Side-chain changes in a minibinder for a PIN domain protein

The target, a PIN domain-containing protein from Pseudonocardiaceae: MSFAVDTSVIIASTIVEHEHHAVAHDAMTRATHLPAACLAESWSVLTRAFGLDPVTVGQVITALTKSGRELLVATQEDYAEVFRHGAAIGLRGDIHDALIWQACQRSDVDLVTLDRRWVRRAGQPDRCRYLLDEPA

The starting binder, 87 residues long: SDDDDEDDLEEIKELIKQLKKYLSKLDPSVRSKFEKFIKSDDFPRAFDDFLSSDEGKKLSSRDIRIVRLILYIARRILRILRRLLRR

Backbone model:
Amino acid sequence: MSFAVDTSVIIASTIVEHEHHAVAHDAMTRATHLPAACLAESWSVLTRAFGLDPVTVGQVITALTKSGRELLVATQEDYAEVFRHGAAIGLRGDIHDALIWQACQRSDVDLVTLDRRWVRRAGQPDRCRYLLDEPA
Amino acid sequence: SDDDDEDDLEEIKELIKQLKKYLSKLDPSVRSKFEKFIKSDDFPRAFDDFLSSDEGKKLSSRDIRIVRLILYIARRILRILRRLLRR
């Protein structure tokens, strides 16, 4: 079953002290796709918030992409659709989440996240799922 | 909308629970010193100031990562609060 994980899961899987590290790491080992925007965001978070050396972060991100996972990249059409819809409903900072979700939907790939709010807003709980609600 | 605001408030509640859990994992003396620094007006700089302080330089790698997890969560809370205050 094809699914991607977002930045929240990537960070939790990388930082051992994260309270959800174990379940996030397990999800990462089974993930089939990685959104390109989430890899870039993870780089920013790991270097800026966590103070990790960029060489080390580069090795971590590269390893994630080399494990047979496909990179999900938003197309020009994905951007156009999200901007049109976002303007119509007044999206603000959630535009990044919407772009990731749009690319997943177009590619017929589920999204697994630790962002419960986004799961509710996506409104498709069988396709955009909260990690902690996954069956064992 | 009201539904969007309710979702944001629920996310803040979850993030605050996470923040409290990480604070409890810090050594009590470290937590006491850290809490003094986070009362400053410049919230993100206060974290850098703490980590650069004499006390911060003595921290284990584990405690440093916990402080940085707290910063990560605090930034997410702040982003949501800024969105809510524009309403």

The target site includes a hydrophobic patch (Ile11, Ile15, Val45, Ala49, Phe50), a loop bearing Glu17, His18 and Glu19, and a basic stretch around Arg117 and Arg120. The binder meets it with helices 1 and 5. All structures and outcomes here are computed predictions, untested by experiment. Each variant is made from, and compared with, the best design so far, the incumbent.

Q: Binder Asp4 pairs with target Arg121 and binder Asp7 lies against Arg117, while Leu71, in helix 5, grazes target Ala49. Tell me if D4E/D7N/L71Y compromises predicted binding.

A: It doesn't; it strengthens it, and this variant becomes the incumbent. Glu4 loses the salt bridge, but Asn7 hydrogen-bonds to target Arg120 and the Arg117 backbone. Tyr71 rests on target Ala49, and binder Ile80 meets Arg117. No substitution can be credited separately.

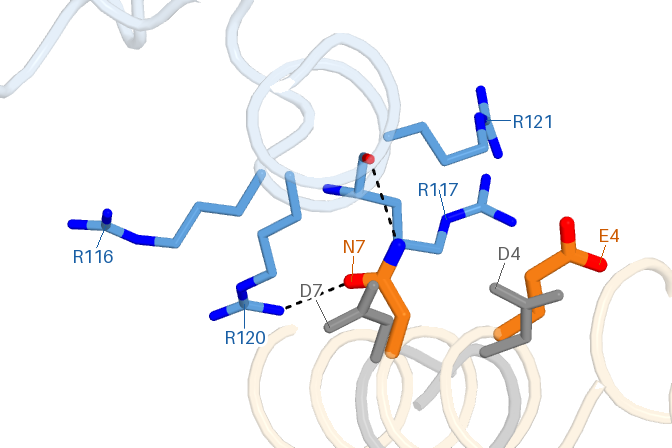
D7N and D4E near target Arg117, Arg120 and Arg121, with old side chains gray, new ones orange and target residues blue. Dashes in these pictures mark polar contacts in a single prediction; some don't hold up in repeat predictions, and the text doesn't count them.

Q: Binder Arg62, in helix 5, only brushes target Glu17. Predict the outcome of R62H on complex formation.

A: It is predicted to be essentially unaffected, so the incumbent stays. Histidine makes equally marginal contact, suggesting that little depends on this side chain.

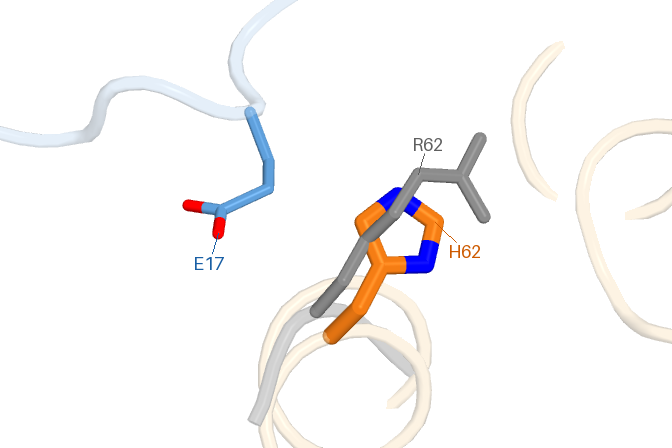
R62H beside target Glu17.

Q: Binder Lys21, in helix 1, forms a salt bridge with target Glu19. Would K21R strengthen the grip?

A: Yes, predicted binding strengthens, and Arg21 is kept. The bridge persists, and binder Gln18 gains a hydrogen bond to Glu19. Arginine's broad guanidinium group may engage the carboxylate better.

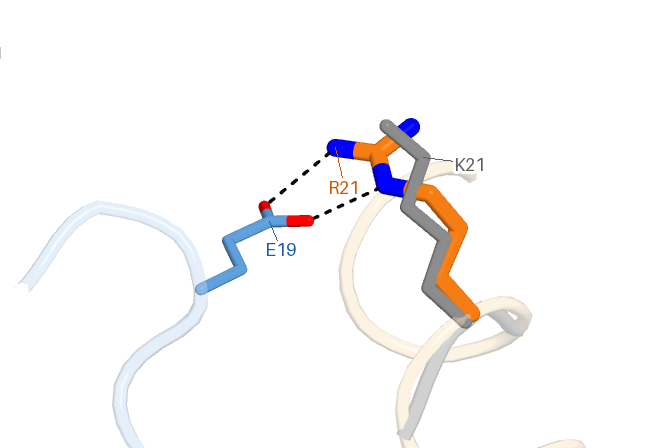
K21R beside target Glu19.

Q: Binder Asn7 hydrogen-bonds to target Arg120, and binder Glu11 lies against Arg117, near the like-charged Asp115. Binder Arg68, in helix 5, touches target Phe50 and hydrogen-bonds to the Ala49 backbone. Rate N7V/E11R/R68S: helps, hurts, or neutral?

A: It hurts predicted binding badly and is dropped. Arg11 pairs with target Asp115 and Ser68 retains the backbone bond, but Val7 cannot hydrogen-bond to Arg120. Added positive charge near the target's arginines may also be costly.

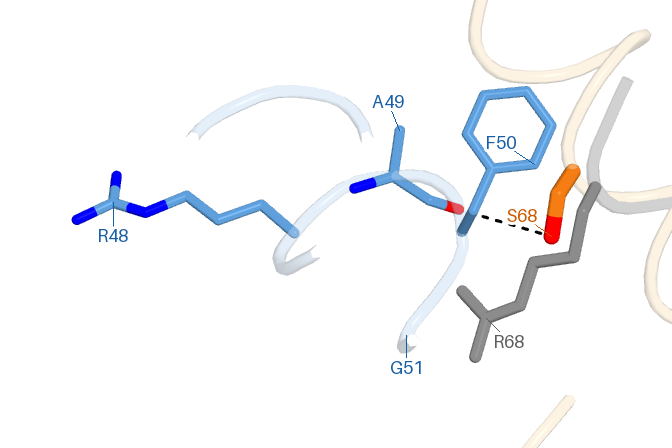
R68S near target Ala49 and Phe50.

Q: Binder Arg62 skims target Glu17, binder Arg68 holds Ala49 and Phe50, and binder Ile80 leans on Arg117. Is predicted binding better after R62N/R68K/I80M, or not?

A: Not. It's far worse, and the incumbent stands. No reliable bound arrangement emerges, so contacts cannot identify the cause.

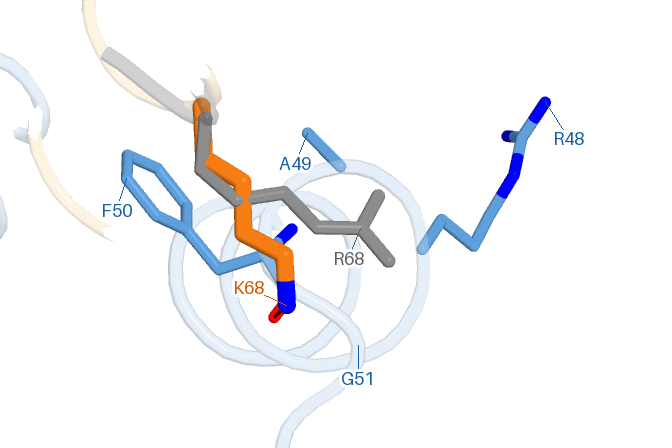
R68K near target Ala49 and Phe50.

Q: Binder Glu11 sits by target Asp115 and Arg117, and binder Arg68 by Ala49 and Phe50. Summarise the binding consequence of E11S/R68L.

A: Reduced predicted binding; the variant is discarded. Ser11 removes the like-charge pairing and still touches target Arg117. Leu68 reaches target Phe50 but loses the backbone hydrogen bond, which may contribute.

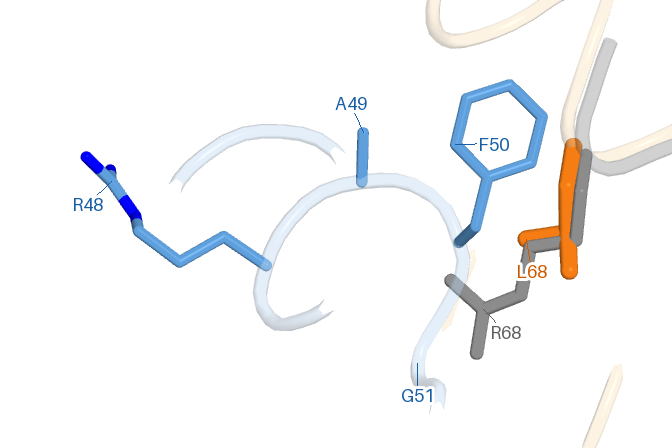
R68L near target Ala49 and Phe50.

Q: Binder Glu11 touches target Arg117, binder Tyr22 hydrogen-bonds to the Glu19 backbone, and binder Tyr72 covers Ile11, Val45 and Phe50. Tell me if E11D/Y22F/Y72I compromises binding.

A: Yes, severely in the prediction, and it is set aside. The complex has no dependable geometry. Losing the Tyr22 hydroxyl or the Tyr72 ring could matter, but neither is tested alone.

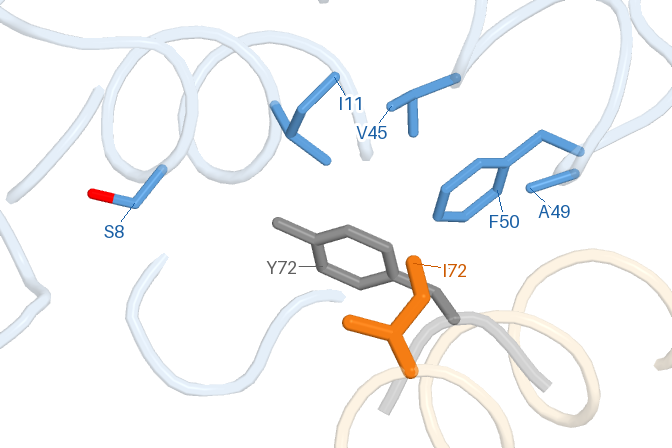
Y72I near target Ile11, Val45 and Phe50.

Q: Binder Arg68 bonds to the target's Ala49 backbone and lies against Phe50. Predict the outcome of R68E on complex formation.

A: It is predicted to be strongly disfavoured, so arginine stays. Glu68 still touches target Phe50, but the hydrogen bond disappears, as does a salt bridge from binder Arg79 to target Glu41. A carboxylate probably suits this spot poorly because it cannot donate to backbone carbonyls.

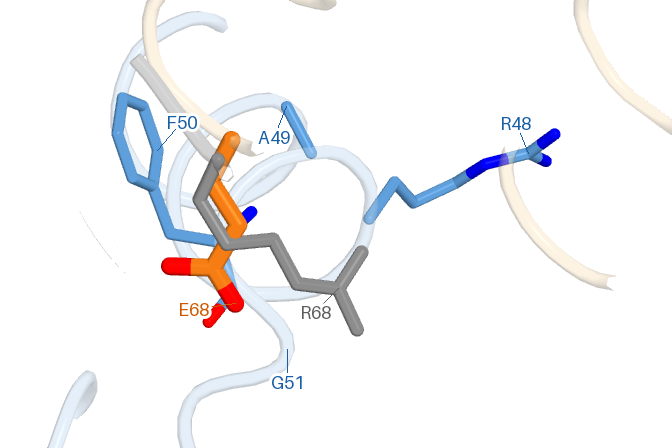
R68E near target Ala49 and Phe50.

Q: Binder Tyr72, in helix 5, rests on target Ile11, Val45 and Phe50. Would Y72W strengthen the grip?

A: No, predicted binding stays roughly where it was, and tyrosine remains. Tryptophan keeps these contacts and adds target Ala49, while binder Arg79 loses its bridge to Glu41. The patch apparently accepts either aromatic ring.

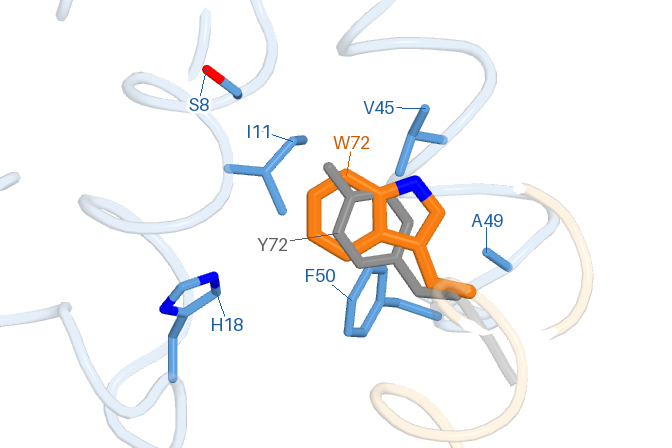
Y72W near target Ile11, Val45, Ala49 and Phe50.

Q: Binder Asn7 bonds to target Arg120 and binder Tyr22 to the Glu19 backbone, while binder Leu69 nestles among Ile15, Glu17, His18 and Phe50. Rate N7Q/Y22H/L69N: helps, hurts, or neutral?

A: It hurts greatly in the prediction and is rejected. No credible complex results. A polar amide in leucine's largely hydrophobic seat is one possible cause among the changes.

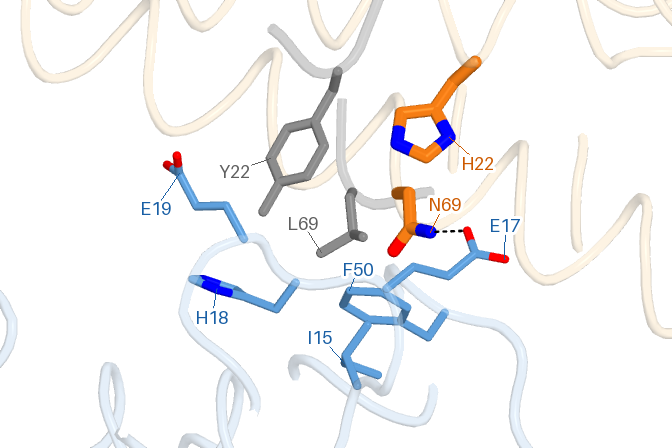
L69N and Y22H near target Ile15, Glu17, His18, Glu19 and Phe50.

Q: Binder Arg68 and Leu69 both contact target Phe50, and binder Ile80 touches Arg117. Is predicted binding better after R68L/L69F/I80L, or not?

A: Not. It's much worse, and the incumbent holds. The binder's placement becomes uncertain. Phe69 may be too bulky, but R68L also appeared in an earlier weakened variant.

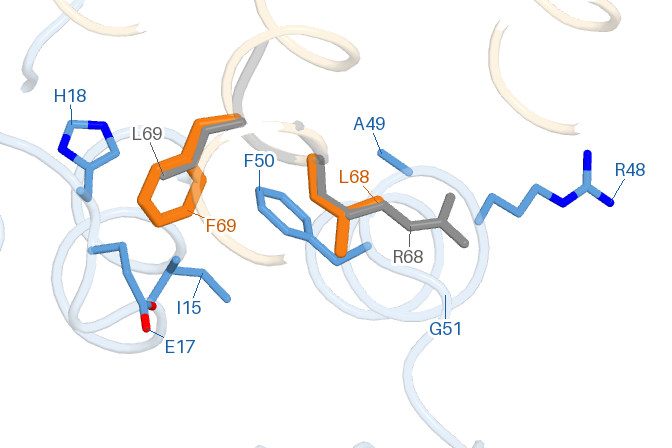
L69F and R68L, overlaid on the incumbent's pose, near target Ile15, His18, Ala49 and Phe50.

Q: Binder Asn7 touches target Arg117 and Arg120, while binder Gln18 and Arg21 hold target Glu19. Summarise the binding consequence of N7T/Q18Y/R21N.

A: Sharply reduced predicted binding; nothing is kept. Thr7 still bonds to target Arg120, and Tyr18 shifts its hydrogen bond to target His20. Asn21 offers Glu19 only a neutral hydrogen bond, so the lost salt bridge is a plausible contributor.

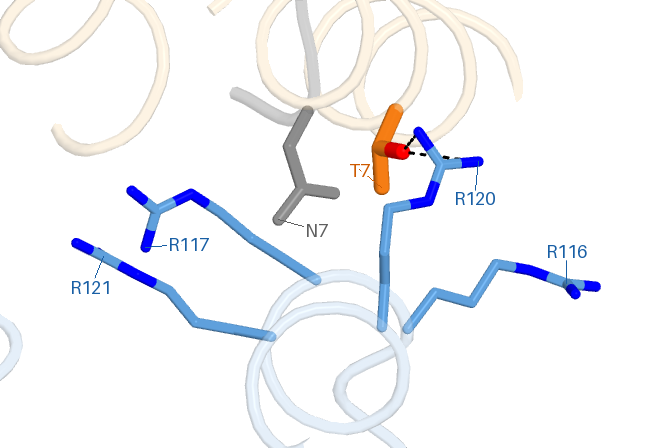
N7T near target Arg116, Arg117 and Arg120.

Q: Binder Asn7 bonds to target Arg120, binder Asp8 pairs with Arg117, and binder Arg21 pairs with Glu19. Tell me if N7Q/D8N/R21G compromises binding.

A: Yes, predicted binding is heavily compromised, and the variant is abandoned. Gln7 bonds to target Arg121 instead, Asn8 hardly reaches the arginines, and binder Gly21 and Gln18 have no hold on Glu19. Losing charge pairs at both ends of helix 1 likely loosens it.

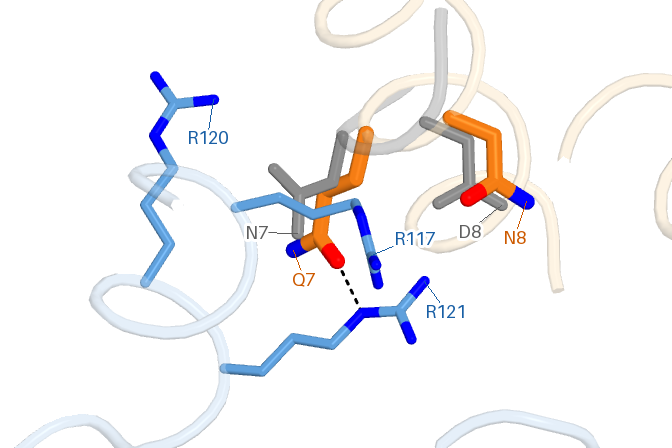
N7Q and D8N near target Arg117, Arg120 and Arg121.

Q: Binder Leu19 (helix 1) and Asp48 (helix 3) make no lasting contact with the target. Predict the outcome of L19I/D48Q on complex formation.

A: It is predicted to be favoured, giving a new incumbent. Neither new residue steadily touches the target, so contacts don't explain the gain.

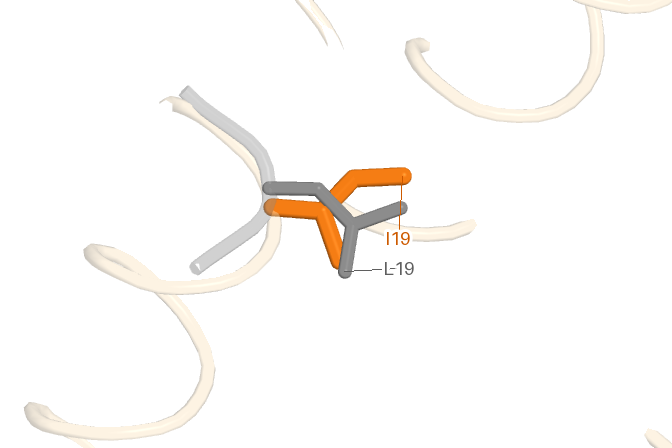
L19I, with no target residue close enough to draw.

Q: Binder Arg68 now hydrogen-bonds to the backbone of both target Ala49 and Phe50. Would R68K alone strengthen the grip?

A: No, it weakens the predicted grip, and arginine stays. Lysine keeps the bond and packing with target Phe50 but loses Ala49. Charge alone seems insufficient; arginine's reach and forked tip probably fit this backbone better.

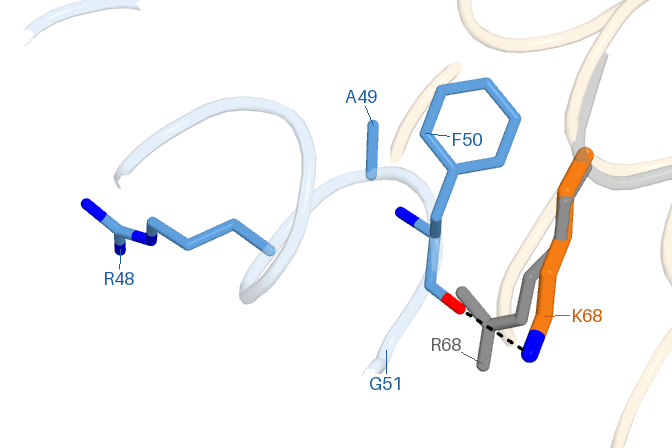
R68K beside target Ala49 and Phe50.

Q: Binder Glu11 touches target Arg117 near Asp115. In helix 5, binder Arg83 sits near the like-charged Arg117 and Arg121, and binder Arg86 has no steady partner. Rate E11D/R83Q/R86A: helps, hurts, or neutral?

A: It helps predicted binding, and all three are carried forward. Asp11 forms a salt bridge with target Arg120, Gln83 hydrogen-bonds to Arg117, and Ala86 makes no stable contact. Relief of charge repulsion is a likely reason, though no substitution is isolated, and E11D fared badly in other company.

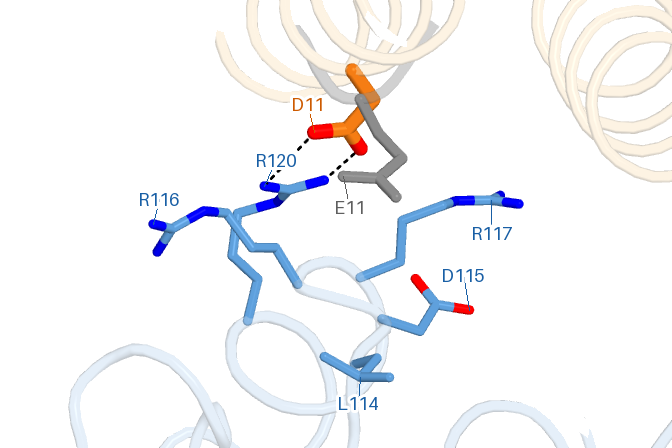
E11D near target Asp115, Arg117 and Arg120.

Q: Binder Phe37, in helix 2, has no persistent target contact. Is predicted binding better after F37I, or not?

A: Not better; about unchanged, so phenylalanine stays. Isoleucine likewise stays clear of the target, which probably explains the indifference.

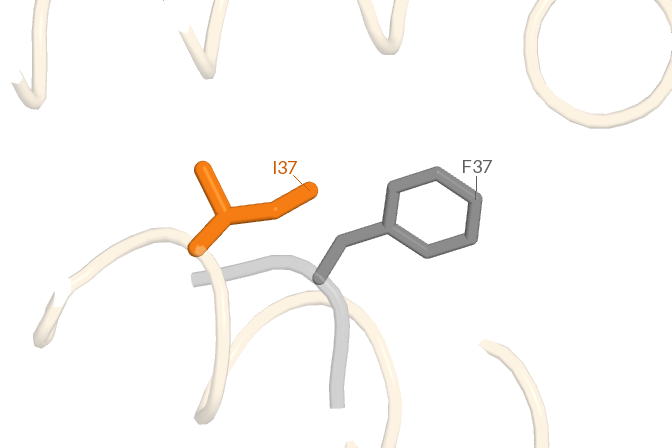
F37I, with no target residue close enough to draw.

The best design carries D4E/D7N/E11D/L19I/K21R/D48Q/L71Y/R83Q/R86A. It is predicted to bind far better than the start, with a confidently modelled interface.

Its sequence: SDDEDENDLEDIKELIKQIKRYLSKLDPSVRSKFEKFIKSDDFPRAFQDFLSSDEGKKLSSRDIRIVRLIYYIARRILRILRQLLAR

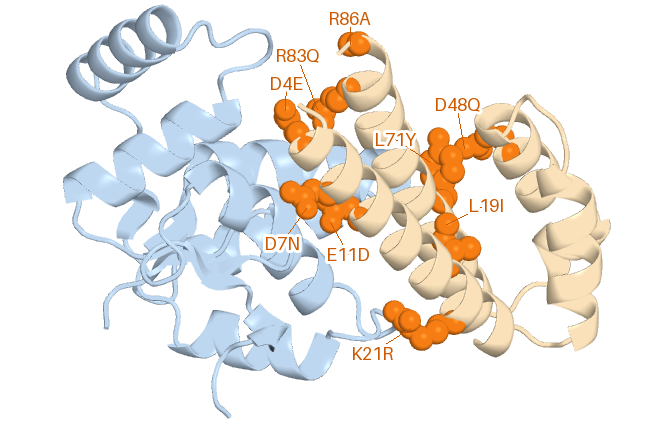
The final complex, target pale blue and binder pale orange, with side chains that differ from the start as orange spheres.

At the target's hydrophobic patch, the predictions favor leucine at binder position 69 and an aromatic at 72, although Leu69 is only ever changed alongside other residues. Binder Tyr71 adds packing on target Ala49. Position 68 wants arginine against the target's Ala49 and Phe50 backbone: lysine is predicted to weaken binding, and glutamate far more so.

At target Glu19, the predictions favor binder Arg21, supported by hydrogen bonds from Gln18 and Tyr22. Facing target Arg117 and Arg120, they favor acidic or neutral partners: binder Asn7, Asp8, Asp11, Ile80 and Gln83. Combined variants suggest avoiding positive charge beside those arginines, removal of the salt bridges at binder positions 8 and 21, and polar or bulky replacements for Leu69.